The surface that the binder covered on its target, a DUF3237 family protein, ran from a stretch of strand through a loop into a short helical segment, with a second loop lying alongside. It offered exposed nonpolar side chains interspersed with acidic and small polar ones.

The target's sequence was: MTSLTRTVTAAAFESVASGQLGFTNMVDYGITLPELASGTTPPPQGARFDLSLEGQLTGPITGKMLATDYINVRADGRFELNMFGQITTTDGALISFEGHGVSVHKSDGTEGVRMSVKLVTQSSEYAWVNSVTFIAEGIVDSAANTLAMSLLR

The starting design, a helical minibinder of 92 residues, was: VTVPEALAQYKKAKRRGLTKEAREELARFLRRAAKEAKRDGDAHLLFVARLIRNMSALKVGELEESRKFAKKSAEARKEARRQARRSGRPHN

In silico complex, binder last:
């Protein structure tokens, strides 16, 4: 018997939450987002933004999300995302949200978001999230100050 | 109007704390800049002016909701104390 070649087949992703989050606040630490968007080069230490968001999620996890994305913009222009927040479900559970990822500029002028996400809760109803690694995918629309997001398992 | 001028106006409004007055002045400037940019085909200025307008609006909603919440909480606490005194019940 030849040794089996291990092949990982990509599974279809299942959406467990989706919604639109509105931007509620932004802190910059020098260079502003409009300056970067106008072509100003990020400083050598990079640029930093703290972007707060809130919105409603629907799906198997339904509730209100509050979060802040601690964004680092590298000197080469790449956006590194570090989003921390919580989901308060409609039945009263609290779920911690921690996401890390990147954004990619799209040809239509929006930003595509992709994050690895960890959820944590002590709720028995949602305990299944504690043993799952999630992917968040989304689209940022700076003209509307929104993030459309799906949480996938 | 130029992109550097629009950026300078935004930074001026930020130094003023994006107050209602500062935002109104900025908005008037940006409307003029956008009209001029559209007339002249200056897509870059038009994009920057719109982005500045959107960024300048972010804090208004957050601050207003925080103030509303604090006011409602204070009113609820006062009402609870009044109800407790009228009923003679000890409360919280």
């Amino acid at each position: 018997m030849t040794s089996l070649t291990r092949t990982v087949t990509a599974a279809a992703f299942e959406s467990v939450a989706s919604g639109q989050l509105g931007f509620t606040n932004m802190v910059d630490y020098g260079i502003t987002l409009p300056e970067l968007a106008s072509g100003t080069t990020p400083p050598p230490q990079g640029a930093r933004f703290d972007l707060s968001l809130e919105g409603q999620l629907t799906g198997p996890i339904t509730g209100k999300m509050l979060a802040t994305d601690y964004i680092n913009v590298r000197a080469d222009g790449r956006f590194e995302l570090n989003m921390f927040g919580q989901i308060t479900t409609t039945d009263g559970a609290l779920i911690s949200f921690e996401g890390h990822g990147v954004s990619v500029h799209k040809s239509d002028g929006t930003e595509g978001v992709r994050m690895s996400v960890k959820l944590v809760t002590q709720s028995s109803e949602y305990a299944w999230v504690n043993s799952v690694t999630f992917i968040a995918e989304g689209i940022v629309d700076s003209a509307a100050n929104t993030l459309a997001m799906s949480l996938l398992r | 109007v130029t992109v550097p001028e629009a950026l300078a106006q935004y930074k001026k409004a930020k130094r003023r704390g994006l107050t209602k007055e500062a935002r109104e002045e900025l908005a008037r400037f940006l409307r003029r800049a956008a009209k001029e940019a559209k007339r002249d085909g200056d897509a870059h200025l038009l994009f920057v002016a719109r982005l500045i307008r959107n960024m300048s609006a972010l804090k208004v909603g957050e601050l207003e909701e925080s103030r509303k919440f604090a006011k409602k909480s204070a009113e609820a606490r006062k009402e609870a104390r009044r109800q407790a005194r009228r009923s003679g019940r000890p409360h919280n």

All structures and effects on binding described here were predicted by computation, and none was measured.

At the outset, the binder's first and third helices converged on target Pro34, surrounding it with Leu7, Tyr10, Leu51, Ile52 and Met55. Binder Lys11 and Lys14 formed salt bridges with target Glu35 and Asp28, respectively, while binder Leu58 lay against the strand. A script chose the swaps, making each mutant from the incumbent, the best design up to that point.

The first mutant, Tyr10Lys with Leu51Val, was far less likely to bind, by the model. Both original residues had touched target Pro34, the tyrosine also reaching Thr32, and without them no reliable pose emerged. Trading a ring for a charge while shortening a leucine probably stripped nonpolar cover from the proline, though the two effects could not be separated.

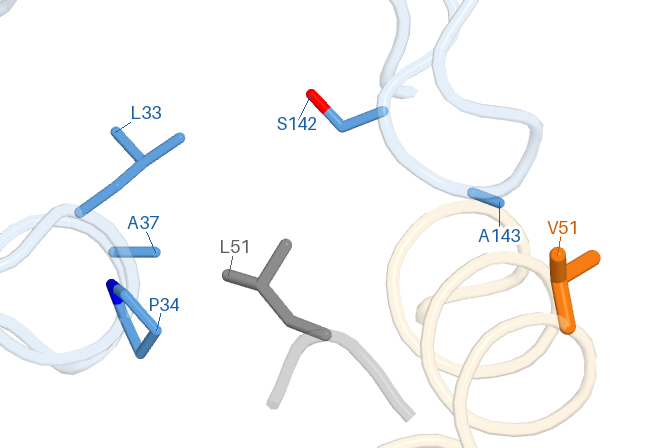
Leu51Val laid onto the earlier pose, with the old side chain gray, the new one orange, and target Leu33, Pro34, Ala37, Ser142 and Ala143 blue. In every panel, a dashed line is a polar contact in that particular model; some don't hold up in repeat predictions, and the text doesn't count them.

Leu7Phe weakened predicted binding. The leucine, on the first helix, had rested against target Pro34 and Glu35, whereas the mutant could not be placed with confidence. A rigid aromatic ring may have been too bulky for that space.

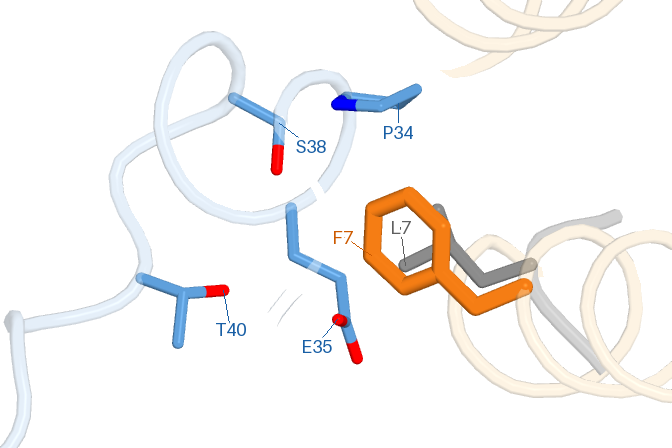
Leu7Phe beside target Pro34, Glu35, Ser38 and Thr40.

Met55Gln with Lys59Leu left predicted binding about the same. In a shifted pose, binder residue 55 kept target Pro34 but exchanged Met26 for Leu33, residue 59 still only grazed the strand, and binder Leu51 gained target Ser142. Glutamine, similar in length to methionine, may have supplied comparable packing. Neither swap was kept.

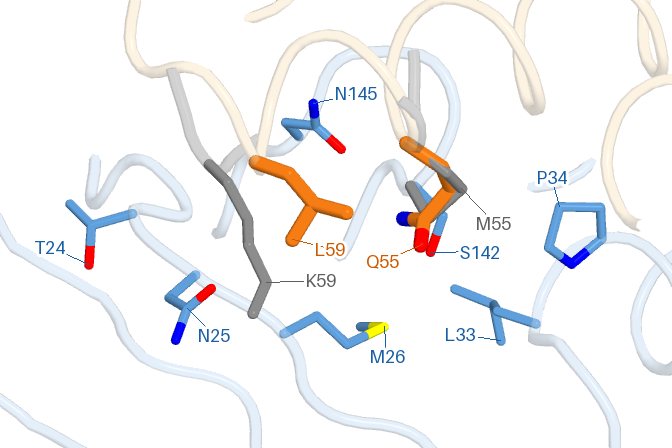
Met55Gln and Lys59Leu among target residues including Asn25, Met26, Leu33 and Pro34.

Tyr10Asn with Lys11Tyr was expected to hurt greatly. The swaps removed both the ring that had covered target Thr32 and Pro34 and the charge that had paired with Glu35, and no dependable complex was found. Either loss could have been responsible, although both mutants lacking binder Tyr10 had now fared badly.

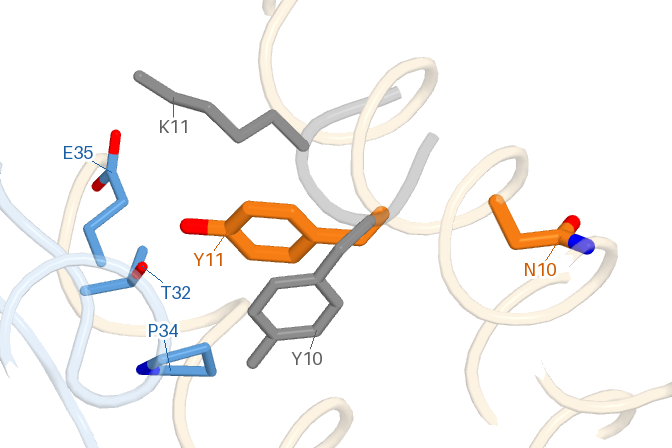
Tyr10Asn and Lys11Tyr laid onto the earlier pose, with target Thr32, Pro34 and Glu35.

Leu58Phe with Lys59Gln made little difference to predicted binding, and the incumbent stayed. As the pose shifted, the ring retained the leucine's target partners, Phe23, Asn25 and Asn145, and added Met26 and the target's own Leu51. Binder Gln59 remained marginal. Touching more of the target thus brought no evident benefit.

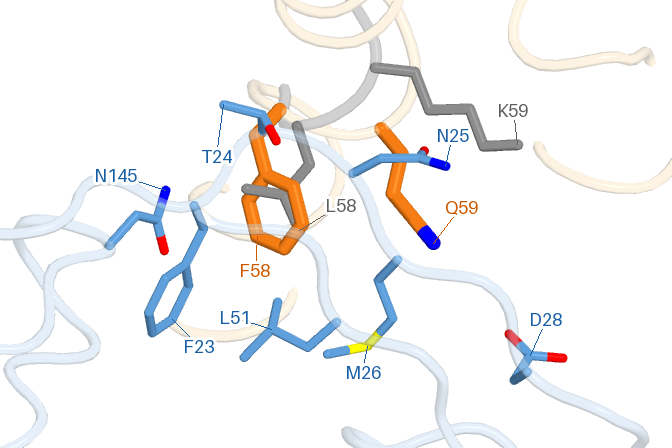
Leu58Phe and Lys59Gln with target residues including Phe23, Asn25, Met26, Asp28 and Asn145.

With Val3Ser and Ile52Asp, predicted binding was much weaker. Binder Val3 had merely brushed target Ser38, but Ile52 had pressed against Pro34, and the mutant had no trustworthy pose. The aspartate was the likelier cause, since burying a carboxylate against a nonpolar ring is costly, but it was not tested alone.

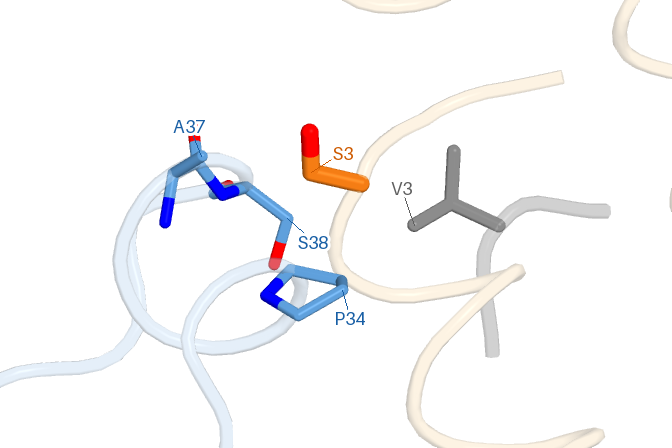
Val3Ser laid onto the earlier pose, near target Pro34, Ala37 and Ser38.

Leu7Asn strengthened predicted binding and became the incumbent. The asparagine gave up target Pro34, stayed against Glu35 and formed a hydrogen bond to Ser38, while binder Lys11 gained contact with target Thr32. A compact amide appeared to suit this polar edge of the patch, where it could satisfy a partner that leucine could not.

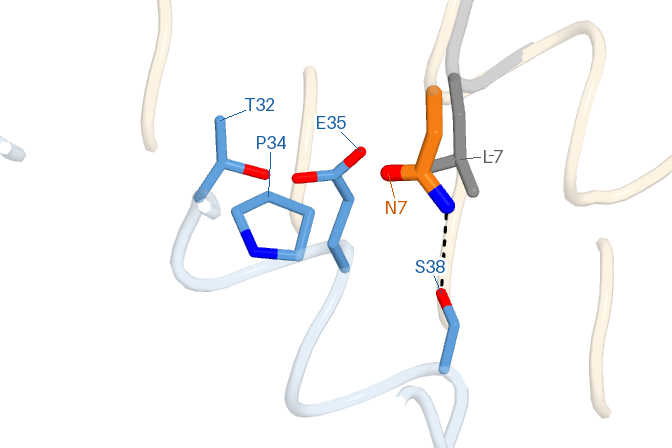
Leu7Asn with target Thr32, Pro34, Glu35 and Ser38.

Lys14Arg with Leu58Ala made the design far less likely to bind, by the model. The lysine had paired with target Asp28 and touched Thr32, and the leucine had covered Phe23, Asn25 and Asn145. The mutant's placement was uncertain. Because arginine preserves the charge whereas alanine discards most of the packing surface, suspicion fell on Leu58Ala, without proof.

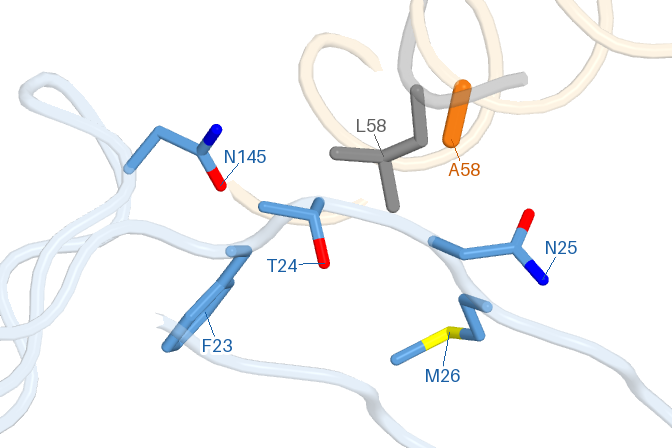
Leu58Ala facing target Phe23, Thr24, Asn25, Met26 and Asn145.

Asn7Met was expected to hurt severely. Methionine touched target Pro34, Glu35 and Ser38 but lost the hydrogen bond to Ser38. Binder Val3, His44 and Phe47 picked up contacts, yet Tyr10 and Lys11 both came away from target Thr32, and Lys11 no longer packed against Glu35. Taken with leucine and phenylalanine, this suggested that binder position 7 favored a small hydrogen-bonding group over hydrophobic bulk.

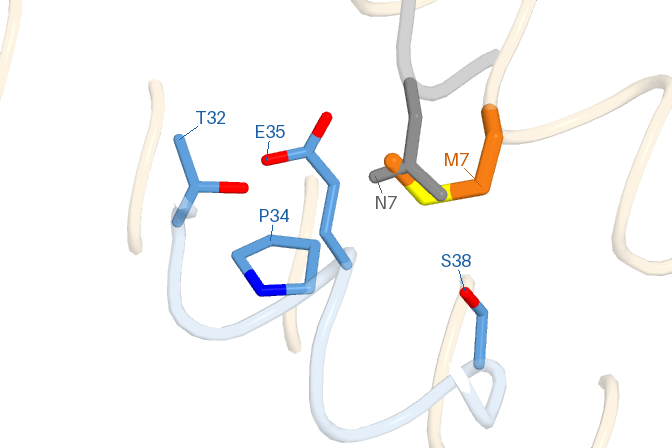
Asn7Met next to target Thr32, Pro34, Glu35 and Ser38.

Ile52Met made predicted binding much weaker. The isoleucine had sat on target Pro34, and its replacement left no credible pose. Since methionine is also nonpolar, the position probably needed isoleucine's compact, branched shape as well as its hydrophobicity, a combination that the earlier aspartate had also lacked.

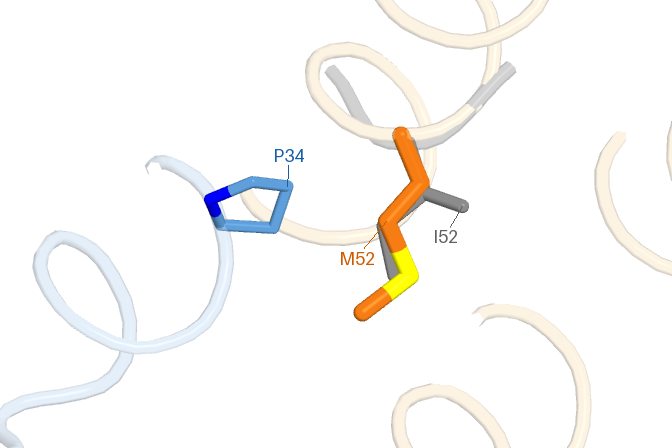
Ile52Met opposite target Pro34.

Leu58Phe, this time alone, was expected to hurt. The ring kept target Phe23, Asn25 and Asn145 and added Thr24, so the contacts did not explain the decline. Its earlier neutral showing had come with Lys59Gln and a different incumbent, and in neither setting did it improve on leucine.

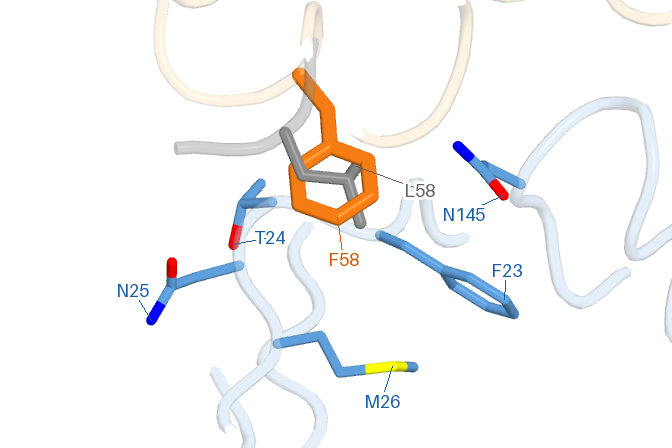
Leu58Phe with target Phe23, Thr24, Asn25, Met26 and Asn145.

The mutant carrying His44Met and Leu51Phe was more likely to bind, by the model, and both swaps joined Asn7 in the incumbent. Methionine touched target Ser38, as histidine had. Phenylalanine, however, spread over target Leu33, Pro34 and Ala37, where leucine had reached only the proline. Fuller coverage of this nonpolar patch was a plausible source of the gain, although the pairing left the credit unsettled.

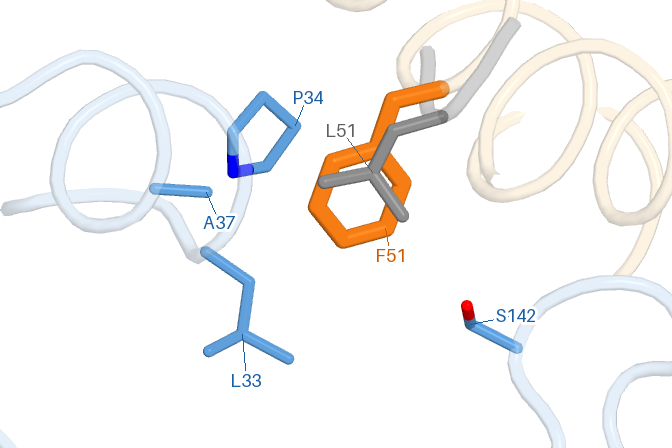
Leu51Phe beside target Leu33, Pro34, Ala37 and Ser142.

Ser73Arg was expected neither to help nor to hurt, and was not retained. The pose moved, but neither side chain at this position on the binder's fourth helix made lasting contact with the target, so the added charge apparently found no partner.

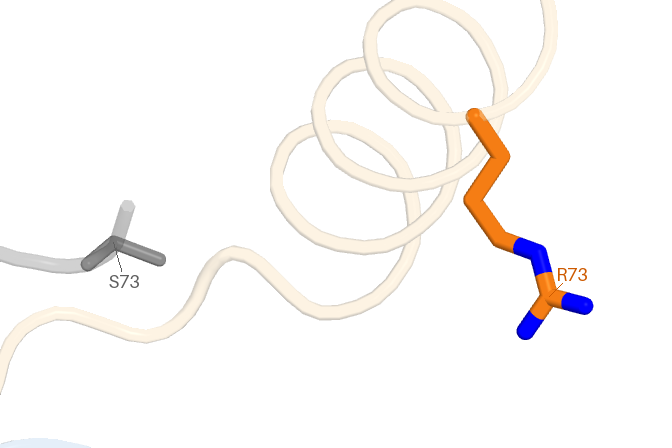
Ser73Arg with the old binder laid onto the new pose and no target residue near enough to draw.

Ala70Met with Ala74Arg left predicted binding essentially unchanged, and the incumbent stood. Binder Ala70 had rested on target Ala143, and Ala74 had skimmed Ser142 and Ala143. Neither longer side chain held a contact in the altered pose, suggesting that the binder accommodated their bulk by moving.

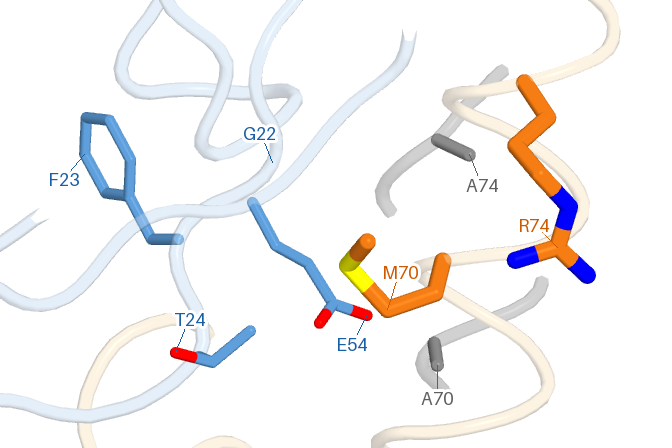
Ala70Met and Ala74Arg with the old binder laid onto the new pose, near target Gly22, Phe23, Thr24 and Glu54.

Asn54Ser with His91Phe made predicted binding much stronger, and both were carried forward. Binder Asn54, initially hydrogen-bonded to the backbone of target Ser142 and Ala143, by now only grazed Asn145, as did the serine. Phe91, in the binder's terminal loop, brushed target Ala37 where histidine had made no steady contact, and neighboring Asn92 gained target His105. Meanwhile, binder Tyr10 lost target Pro34 and binder Met55 lost target Met26. The tail may have settled more favorably, but these modest changes neither explained so large a gain nor showed which swap produced it.

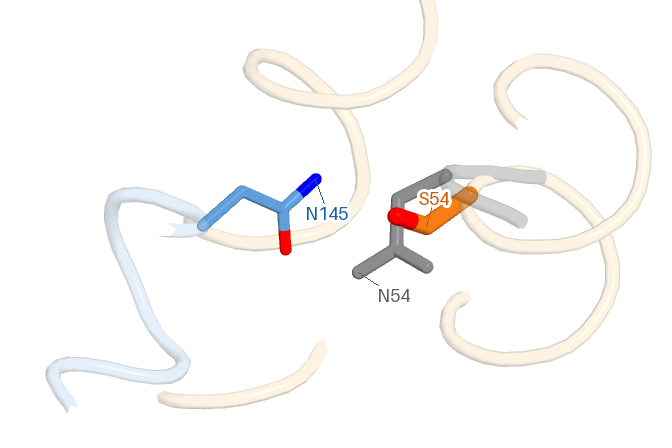
Asn54Ser near target Asn145.

Val3Gln with Phe51Val was less likely to bind, by the model. Binder residue 3 remained at the fringe of target Ser38, while valine kept Pro34 but surrendered Leu33 and Ala37. Renewed contacts from binder Tyr10 and Val48 did not compensate. The result supported, without isolating, the value of a broad side chain at position 51.

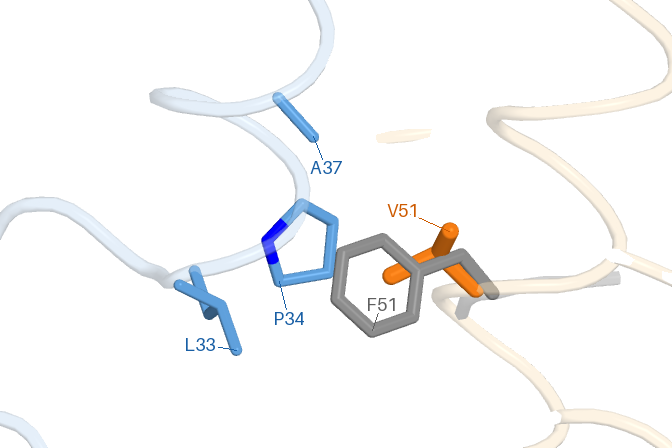
Phe51Val facing target Leu33, Pro34 and Ala37.

Ala74Gly had no appreciable effect on predicted binding and was not adopted. Removing the methyl group reduced packing against target Ala143 to a glancing touch, which implied that this contact contributed little.

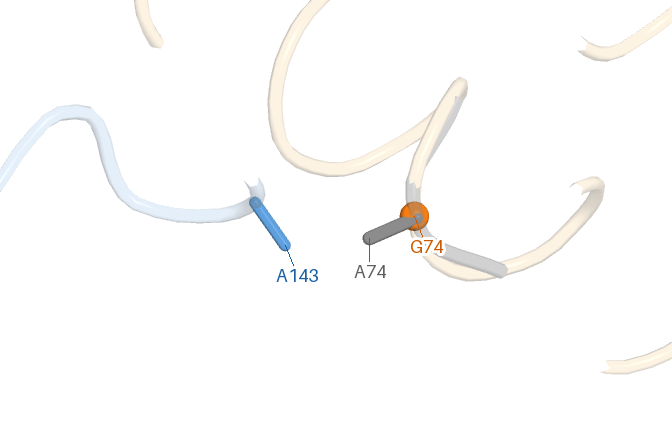
Ala74Gly beside target Ala143.

The best design overall combined Leu7Asn, His44Met, Leu51Phe, Asn54Ser and His91Phe. Its predicted binding was far stronger than that of the starting design, and its interface was modelled with confidence.

Its sequence was: VTVPEANAQYKKAKRRGLTKEAREELARFLRRAAKEAKRDGDAMLLFVARFIRSMSALKVGELEESRKFAKKSAEARKEARRQARRSGRPFN

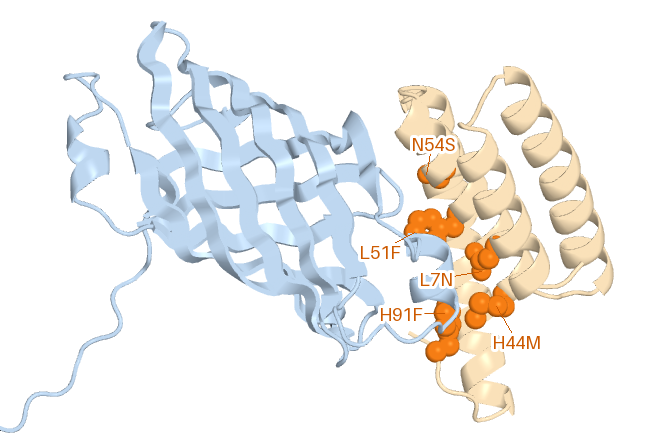
The whole final complex, with the target pale blue, the binder pale orange and side chains that differ from the start as orange spheres.

For this target, the predictions favored a closely fitted nonpolar cover over Leu33, Pro34 and Ala37. The binder's third helix supplied it through branched Ile52 and broad Phe51, flanked by Phe47 and Met55, the last of which appeared to tolerate glutamine. Further along, leucine at binder position 58 suited the target strand from Phe23 to Met26. On the first helix, the favored arrangement was a small hydrogen-bonding Asn7 for target Ser38, aromatic Tyr10 over target Thr32, and positive Lys11 and Lys14 opposite target Glu35 and Asp28, although those last three binder positions were changed only in double mutants. Binder Ser54 and Phe91 were favored as a pair, for unclear reasons, while the positions tested on the fourth helix were permissive.

The predictions argued against hydrophobic bulk at binder position 7, methionine at 52 and phenylalanine at 58. With less certainty, because the swaps came in pairs, they also disfavored a charge at 52, smaller side chains at 51 or 58, and removal of the ring at 10.